# A helical minibinder against a fungal CENP-V/GFA domain

The surface covered by this binder mixed exposed hydrophobic side chains with polar loops and charged groups of both signs. It belonged to a CENP-V/GFA domain-containing protein from Sordariomycetes. The binder, a 75-residue chain, met it mainly through helix 3, supported by helices 1 and 2.

Target sequence: MSAAENFPRPKYVEGGCLCGSLRYRVEFSNDHDFSKSSGTCQCTMDRKATGSLWFQYHQVRANSAFRFTSPTASLKHYISSAGTQRGFCGECGSFLYVRPAASEDYKRVTIAVGSVDALYLFGEDADGDEVPVGGFGRALANGWGDHEWCHNEIPGVTDKISILGYERGKRWATDPA

Starting binder: GKLAPVVRKAFEEIVAAGEEVLKSPKLKPTYRKDAEANVAIIKAVLAGNMKLYAKAEDSHIQVKWIVEDFEEDQQ

This is the structural model for those sequences.
């Protein structure tokens, strides 16, 4: 039932790194599935890349668009497997996304929800016009999509994560089949 | 080390999916190169090379993304 509750959904969000040298914009298509796109991963690579016990992400793909709105001189990439591109700011270390390098023009980008600006996450300084009071954080991080690499869950720490008092979406030992 | 049965099954399934899309001449060359390399990493773990286990976690995701994008392009 909580998946059917009304929470505002953005047409776009903006984000970037801690120091501000990298800025991006995501424009969501009208058919973007905010529930399916919001998930977490507990794989070893995501833990080391983010420093967090689970990586809270939002997938941007298909008809939605991710683009940088700043120069990208500080953008660095680490290739953690054959073609898995992990993007971060070389000046401040902020982790921004993981994507397949072969996906041209950022057609598939898994963004770190924490890199989205506070205005969009929880409505900091929102005036209620284009961004509602309270922001779009529930659309970005509702947790009703996939929860990956739960085989690596830490009992008592990451194995009973809930959102708004409800259970997470589909838990996978590894990734969805 | 040993590979948990649920992980082994997941790795076997993603390898099968990757090999299926690799049969198609329509798979983009850059995706083909990455699919071949990531399938090889997962197969090495299935064969017992546990030094590659963390890389295989990433490889699983990468092959899944390639398969999804390929299937979407065929629609």
């Amino acid at each position: 039932m909580s998946a059917a509750e009304n929470f505002p959904r953005p047409k776009y969000v903006e984000g970037g790194c801690l120091c501000g040298s990298l800025r991006y914009r995501v424009e969501f298509s009208n058919d973007h599935d905010f529930s399916k796109s919001s998930g977490t991963c507990q794989c070893t690579m995501d833990r080391k890349a983010t420093g967090s016990l689970w990586f809270q992400y939002h997938q941007v793909r298909a008809n939605s668009a991710f683009r940088f709105t700043s120069p990208t001189a500080s953008l660095k990439h680490y290739i953690s497997s054959a073609g898995t591109q992990r993007g971060f700011c070389g000046e401040c270390g902020s982790f921004l996304y993981v994507r397949p390098a072969a996906s041209e023009d950022y057609k598939r980008v898994t963004i770190a929800v924490g890199s989205v600006d506070a205005l969009y996450l929880f409505g900091e300084d929102a005036d209620g016009d284009e961004v509602p009071v309270g922001g779009f954080g529930r659309a970005l991080a509702n947790g009703w999509g996939d929860h990956e690499w739960c085989h690596n869950e830490i009992p008592g720490v990451t194995d009973k994560i809930s959102i708004l008092g409800y259970e997470r979406g589909k838990r996978w030992a590894t990734d969805p089949a | 080390g040993k590979l948990a049965p649920v992980v082994r099954k997941a790795f076997e399934e993603i390898v099968a999916a990757g090999e299926e899309v690799l049969k198609s001449p329509k798979l983009k060359p850059t995706y083909r190169k990455d699919a071949e390399a990531n399938v090889a990493i997962i197969k090495a773990v299935l064969a017992g090379n546990m030094k590659l286990y963390a890389k295989a976690e990433d490889s699983h995701i990468q092959v899944k993304w390639i398969v999804e994008d390929f299937e979407e392009d065929q629609q």

All structures and outcomes here were computed rather than measured, and real binding may differ. Substitutions were made only in the binder, each pair on the best design so far.

## 1. K28L and A54K

Binder K28, in a loop, had no stable target contact, while A54 on helix 3 rested against target T44. The predicted consequence of the pair was a large loss of binding. The mutant could not be placed reliably and was dropped. Lysine may have been too bulky for the space beside T44, although K28L could have contributed.

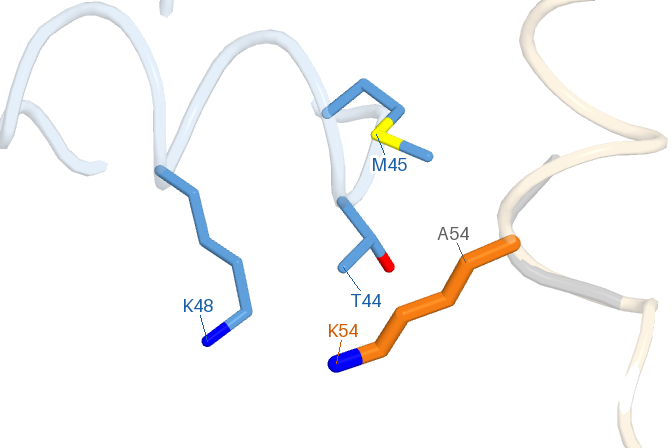
A54K laid onto the earlier pose near target T44, M45 and K48, with the old side chain gray, the new one orange and target residues blue. Dashes in these pictures mark polar contacts in a single prediction; a bond that most other predictions lack is treated as absent in the text.

## 2. Y53E and E68D

On helix 3, Y53 grazed target W149 and H151, and E68 formed salt bridges with target R61 and R108. This mutant was predicted to bind far less strongly and was discarded. No dependable arrangement emerged. Aspartate has a shorter reach than glutamate, and replacing tyrosine with a charge might have disturbed the binder's packing, but the effects could not be separated.

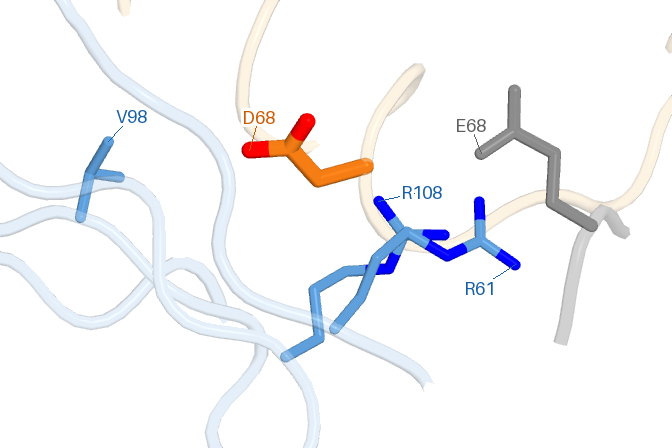
E68D laid onto the earlier pose near target R61, V98 and R108.

## 3. E57Q and E68Q

E57 on helix 3 lay against target C43 and W149 and hydrogen-bonded to T44 and N152; binder E68 paired with target R61 and R108. When both acids became amides, predicted binding improved, and the mutant became the best design so far.

Q57 kept the hydrogen bonds and added one from its backbone to target W149. Q68 gave up both salt bridges, while binder H60 and I61 gained packing on target W149 and C43, respectively. A neutral amide plausibly cost less to bury at position 57, where the acid had no salt bridge, though neither substitution was tested alone.

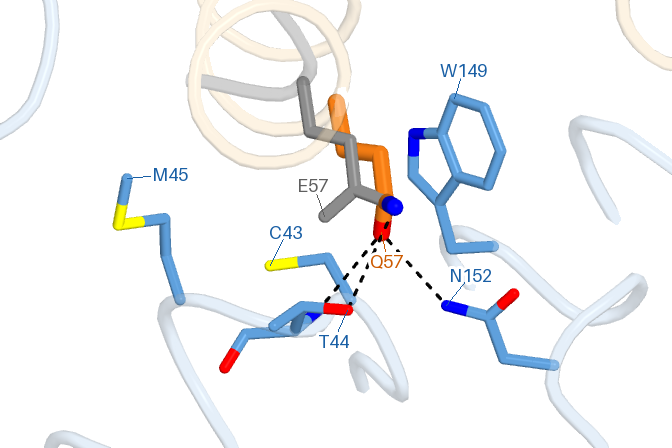
E57Q with target C43, T44, M45, W149 and N152.

## 4. A37V and Q57L

A37 on helix 2 brushed target A82, and Q57 hydrogen-bonded to target T44, W149 and N152. The substitutions rendered the binder much less adhesive in the model and were rejected. The bound geometry was uncertain. Leucine's side chain cannot form hydrogen bonds, a likely liability here, although valine's poorer fit to a helix may also have mattered.

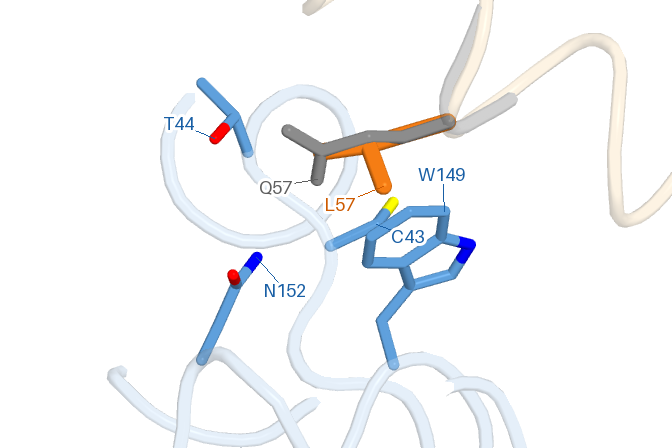
Q57L laid onto the earlier pose near target C43, T44, W149 and N152.

## 5. K55Q and D58E

Both helix 3 residues touched target M45 and S81, and D58 also hydrogen-bonded to target S80 and S81 and paired with R86. The result was a tighter predicted binder, which became the best design so far.

E58 preserved these interactions and extended its packing to target S80 and T84, whereas Q55 made only glancing contact. Binder A54 now also reached target M45, and Q68 hydrogen-bonded to target R108. Glutamate's extra methylene may have filled the site better while retaining the charge, but removing the lysine could also have helped.

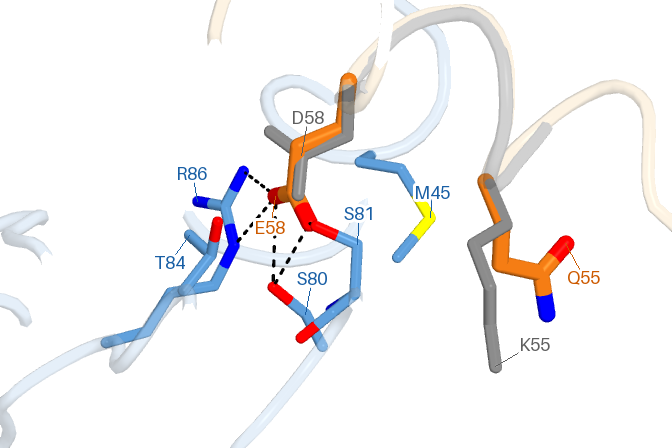
D58E and K55Q with target M45, S80, S81, T84 and R86.

## 6. Y53W and A54T

Binder Y53 skimmed target W149 and H151, and A54 sat against target T44 and M45. The computed effect on complex formation was a loss, so neither substitution was kept. W53 packed against target W149, and T54 retained both neighbors, so the contacts did not explain the decline. Branched threonine may have suited the helix less well than alanine.

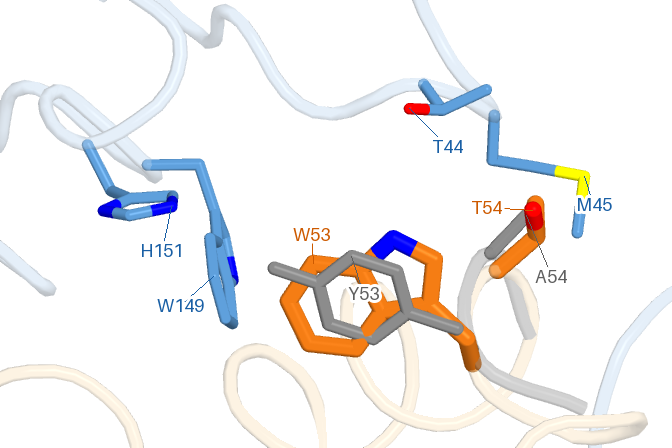
A54T and Y53W with target T44, M45, W149 and H151.

## 7. D34Y and W65R

D34 on helix 2 hydrogen-bonded to target Y106, and W65 on helix 3 covered target Q59, R108 and T110. The mutant was expected to bind about as strongly and was not adopted.

Y34 packed against target P100 and Y106 and hydrogen-bonded to T84. R65 hydrogen-bonded to target Y57 and T110 and paired with E148, but approached the positive R108. Repulsion and the cost of shedding water may have offset the new bonds.

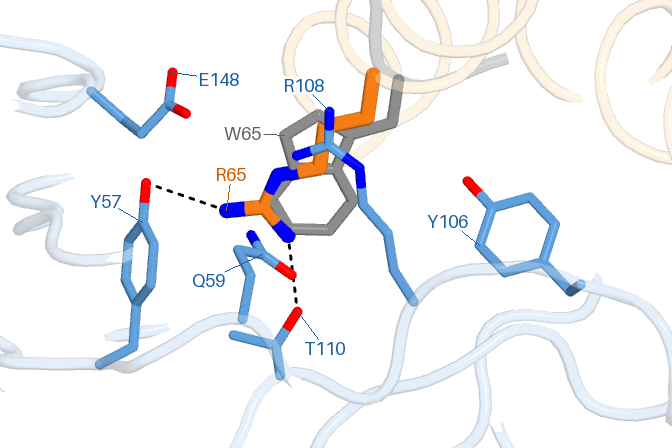
W65R with target Y57, Q59, R108, T110 and E148.

## 8. I41V and W65M

I41 on helix 2 lightly touched target S81 and A82, while W65 lay across target Q59, R108 and T110. With both substitutions, modelled binding held steady, and the best design so far was retained. V41 had no lasting contact, and M65 packed only against target R108. The tryptophan ring therefore appeared dispensable.

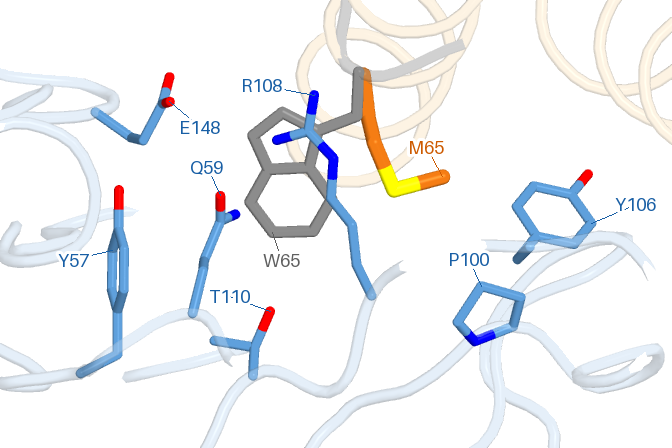
W65M with target Y57, Q59, R108, T110 and E148.

## 9. K28R and A54L

Loop residue K28 just reached target D105, and A54 adjoined target T44 and M45. The pair weakened predicted binding and was set aside. R28 came near the like charge of target K107, L54 packed against target T44 alone, and binder Q57 lost a hydrogen bond to T44. Either repulsion or crowding by leucine could have been responsible.

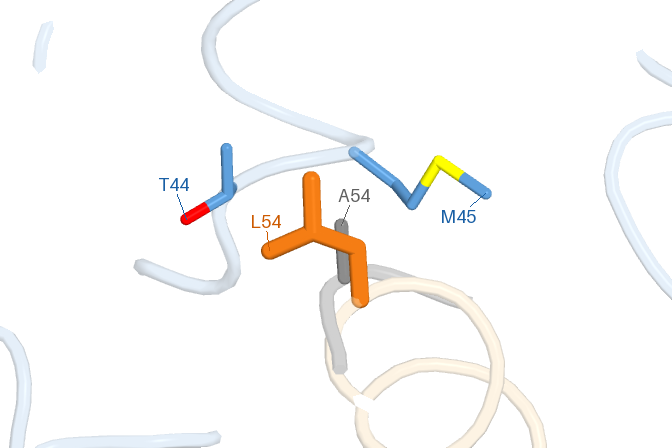
A54L with target T44 and M45.

## 10. V6T and K64E

V6 on helix 1 rested on target T174 and D175. K64 on helix 3 formed salt bridges with target D146 and E148 and leaned on W172. The resulting binder was far looser in the prediction and was rejected.

It shifted on the target, leaving T6 and E64 with only marginal contacts. Reversing the charge beside two target acids probably replaced attraction with repulsion, perhaps compounded by lost valine packing.

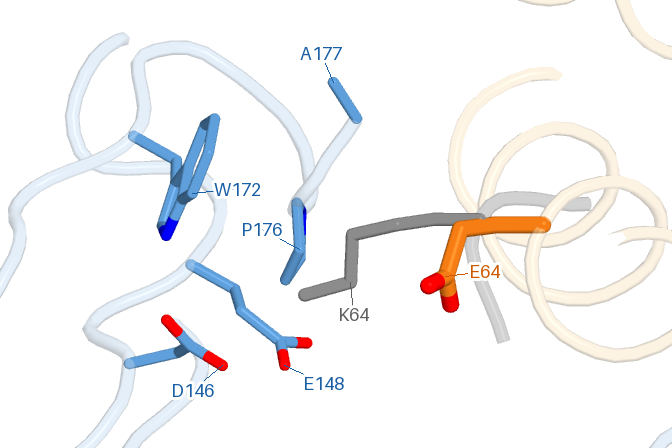
K64E with target D146, E148, W172, P176 and A177.

## 11. E58D and D69N

Binder E58 engaged target M45, S80, S81, T84 and R86. Farther along helix 3, D69 touched target K107 and formed a salt bridge with R108. The predicted consequence was a large loss, and the mutant was dropped.

D58 still paired with target R86 but lost packing on S80 and T84 and the bond to the S81 backbone. N69 held target R108 by a hydrogen bond in place of the salt bridge. Shorter reach and lost charge may both have counted.

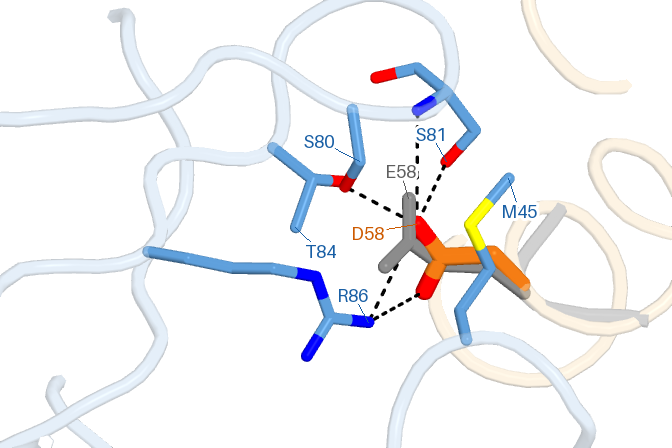
E58D with target M45, S80, S81, T84 and R86.

## 12. F11E and K64E

F11 on helix 1 packed against target W149, while K64 engaged target D146, E148 and W172. This mutant was predicted to bind much more weakly and was discarded. It had no trustworthy placement. A second loss involving K64E supported a preference for positive charge there, although replacing hydrophobic F11 with an acid could itself have been damaging.

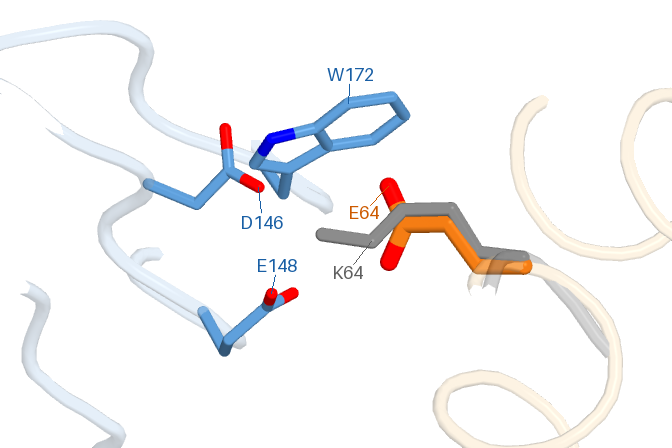
K64E laid onto the earlier pose near target D146, E148 and W172.

## 13. K28Y and D73L

Binder K28 grazed target D105, and D73, near the end of helix 3, formed a salt bridge with target K107. On substitution, computed binding fell sharply, and the pair was not kept. Y28 packed against target D105, but L73 found no steady partner, and binder W65, Q68 and D69 each lost a contact. Removing the salt bridge may have loosened this end of the helix.

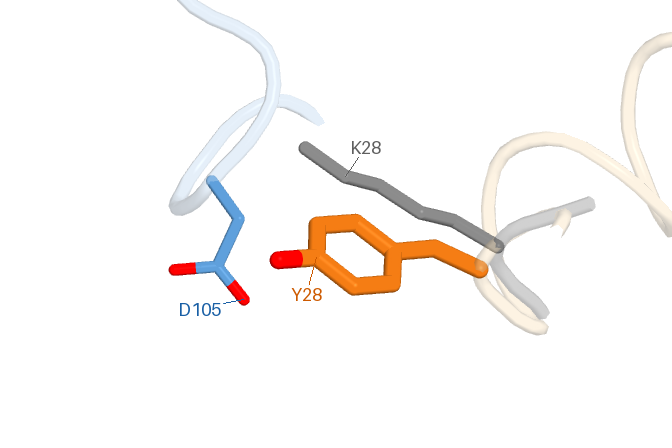
K28Y with target D105.

## 14. Q57N and E72D

Binder Q57 contacted target C43, T44, W149 and N152, and E72 on helix 3 bridged target R61 and K107. Shortening both side chains made predicted binding far weaker, and the mutant was rejected. N57 lost its hydrogen bonds and retained only packing on target W149; D72 paired only with target R61. The functional groups were unchanged, which suggested that reach mattered.

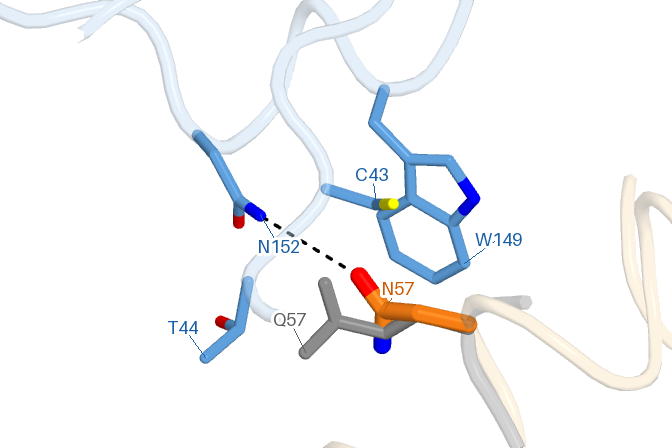
Q57N with target C43, T44, W149 and N152.

## 15. A54V and D69Q

Binder A54 sat on target T44 and M45, while D69 touched target K107 and paired with R108. The result was a looser predicted binder, which was not retained. V54 kept both neighbors, but binder Q57 lost a hydrogen bond to target T44, as it had alongside A54L. Q69 merely packed against target R108, and the bridge from binder D73 to target K107 disappeared. Crowding and lost charge were both plausible causes.

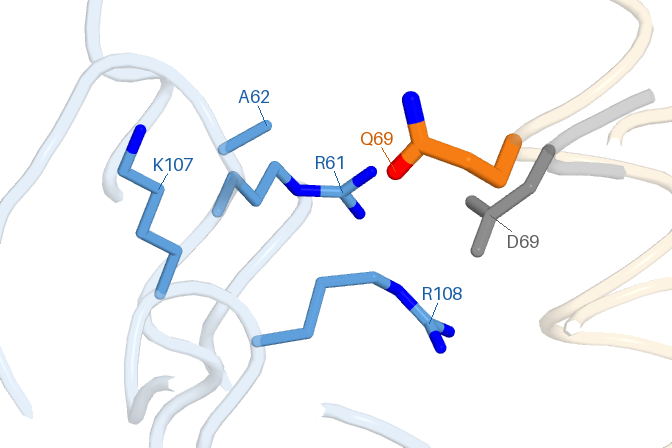
D69Q with target R61, A62, K107 and R108.

## The final design and the target's preferences

Mutant 5 was the best overall, carrying K55Q, E57Q, D58E and E68Q. It was predicted to bind far better than the starting design, with a confidently modelled interface.

Final binder: GKLAPVVRKAFEEIVAAGEEVLKSPKLKPTYRKDAEANVAIIKAVLAGNMKLYAQAQESHIQVKWIVQDFEEDQQ

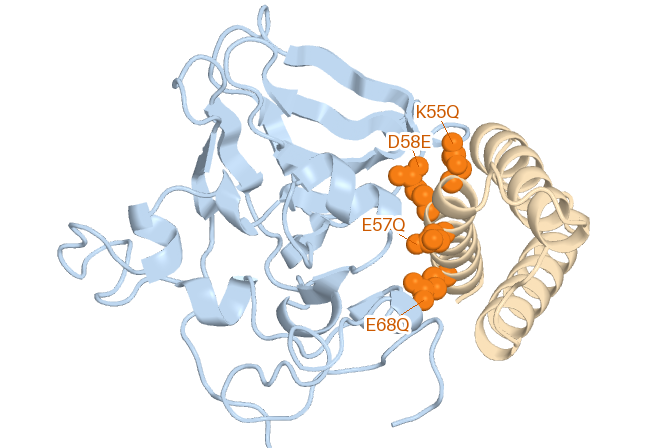
The final complex, with the target pale blue, the binder pale orange and the side chains changed from the start as orange spheres.

The predictions favored an interface carried by helix 3, although the paired substitutions left each residue's share inferred. At its center they favored glutamine at binder position 57, long enough to hydrogen-bond to target T44 and N152, and glutamate at 58, facing target S80, S81 and R86. Small alanine suited position 54, where every larger residue accompanied a loss.

Farther along, they favored matched charges: lysine at 64 against target D146 and E148, and acids at 69, 72 and 73 against the patch of target R61, K107 and R108. Position 68 did not require a charge, and 65 tolerated arginine or methionine. On helix 1, hydrophobic V6 and F11 appeared worth keeping. The substitutions to avoid were those that crowded position 54, shortened well-placed polar side chains, or removed or reversed the matched charges.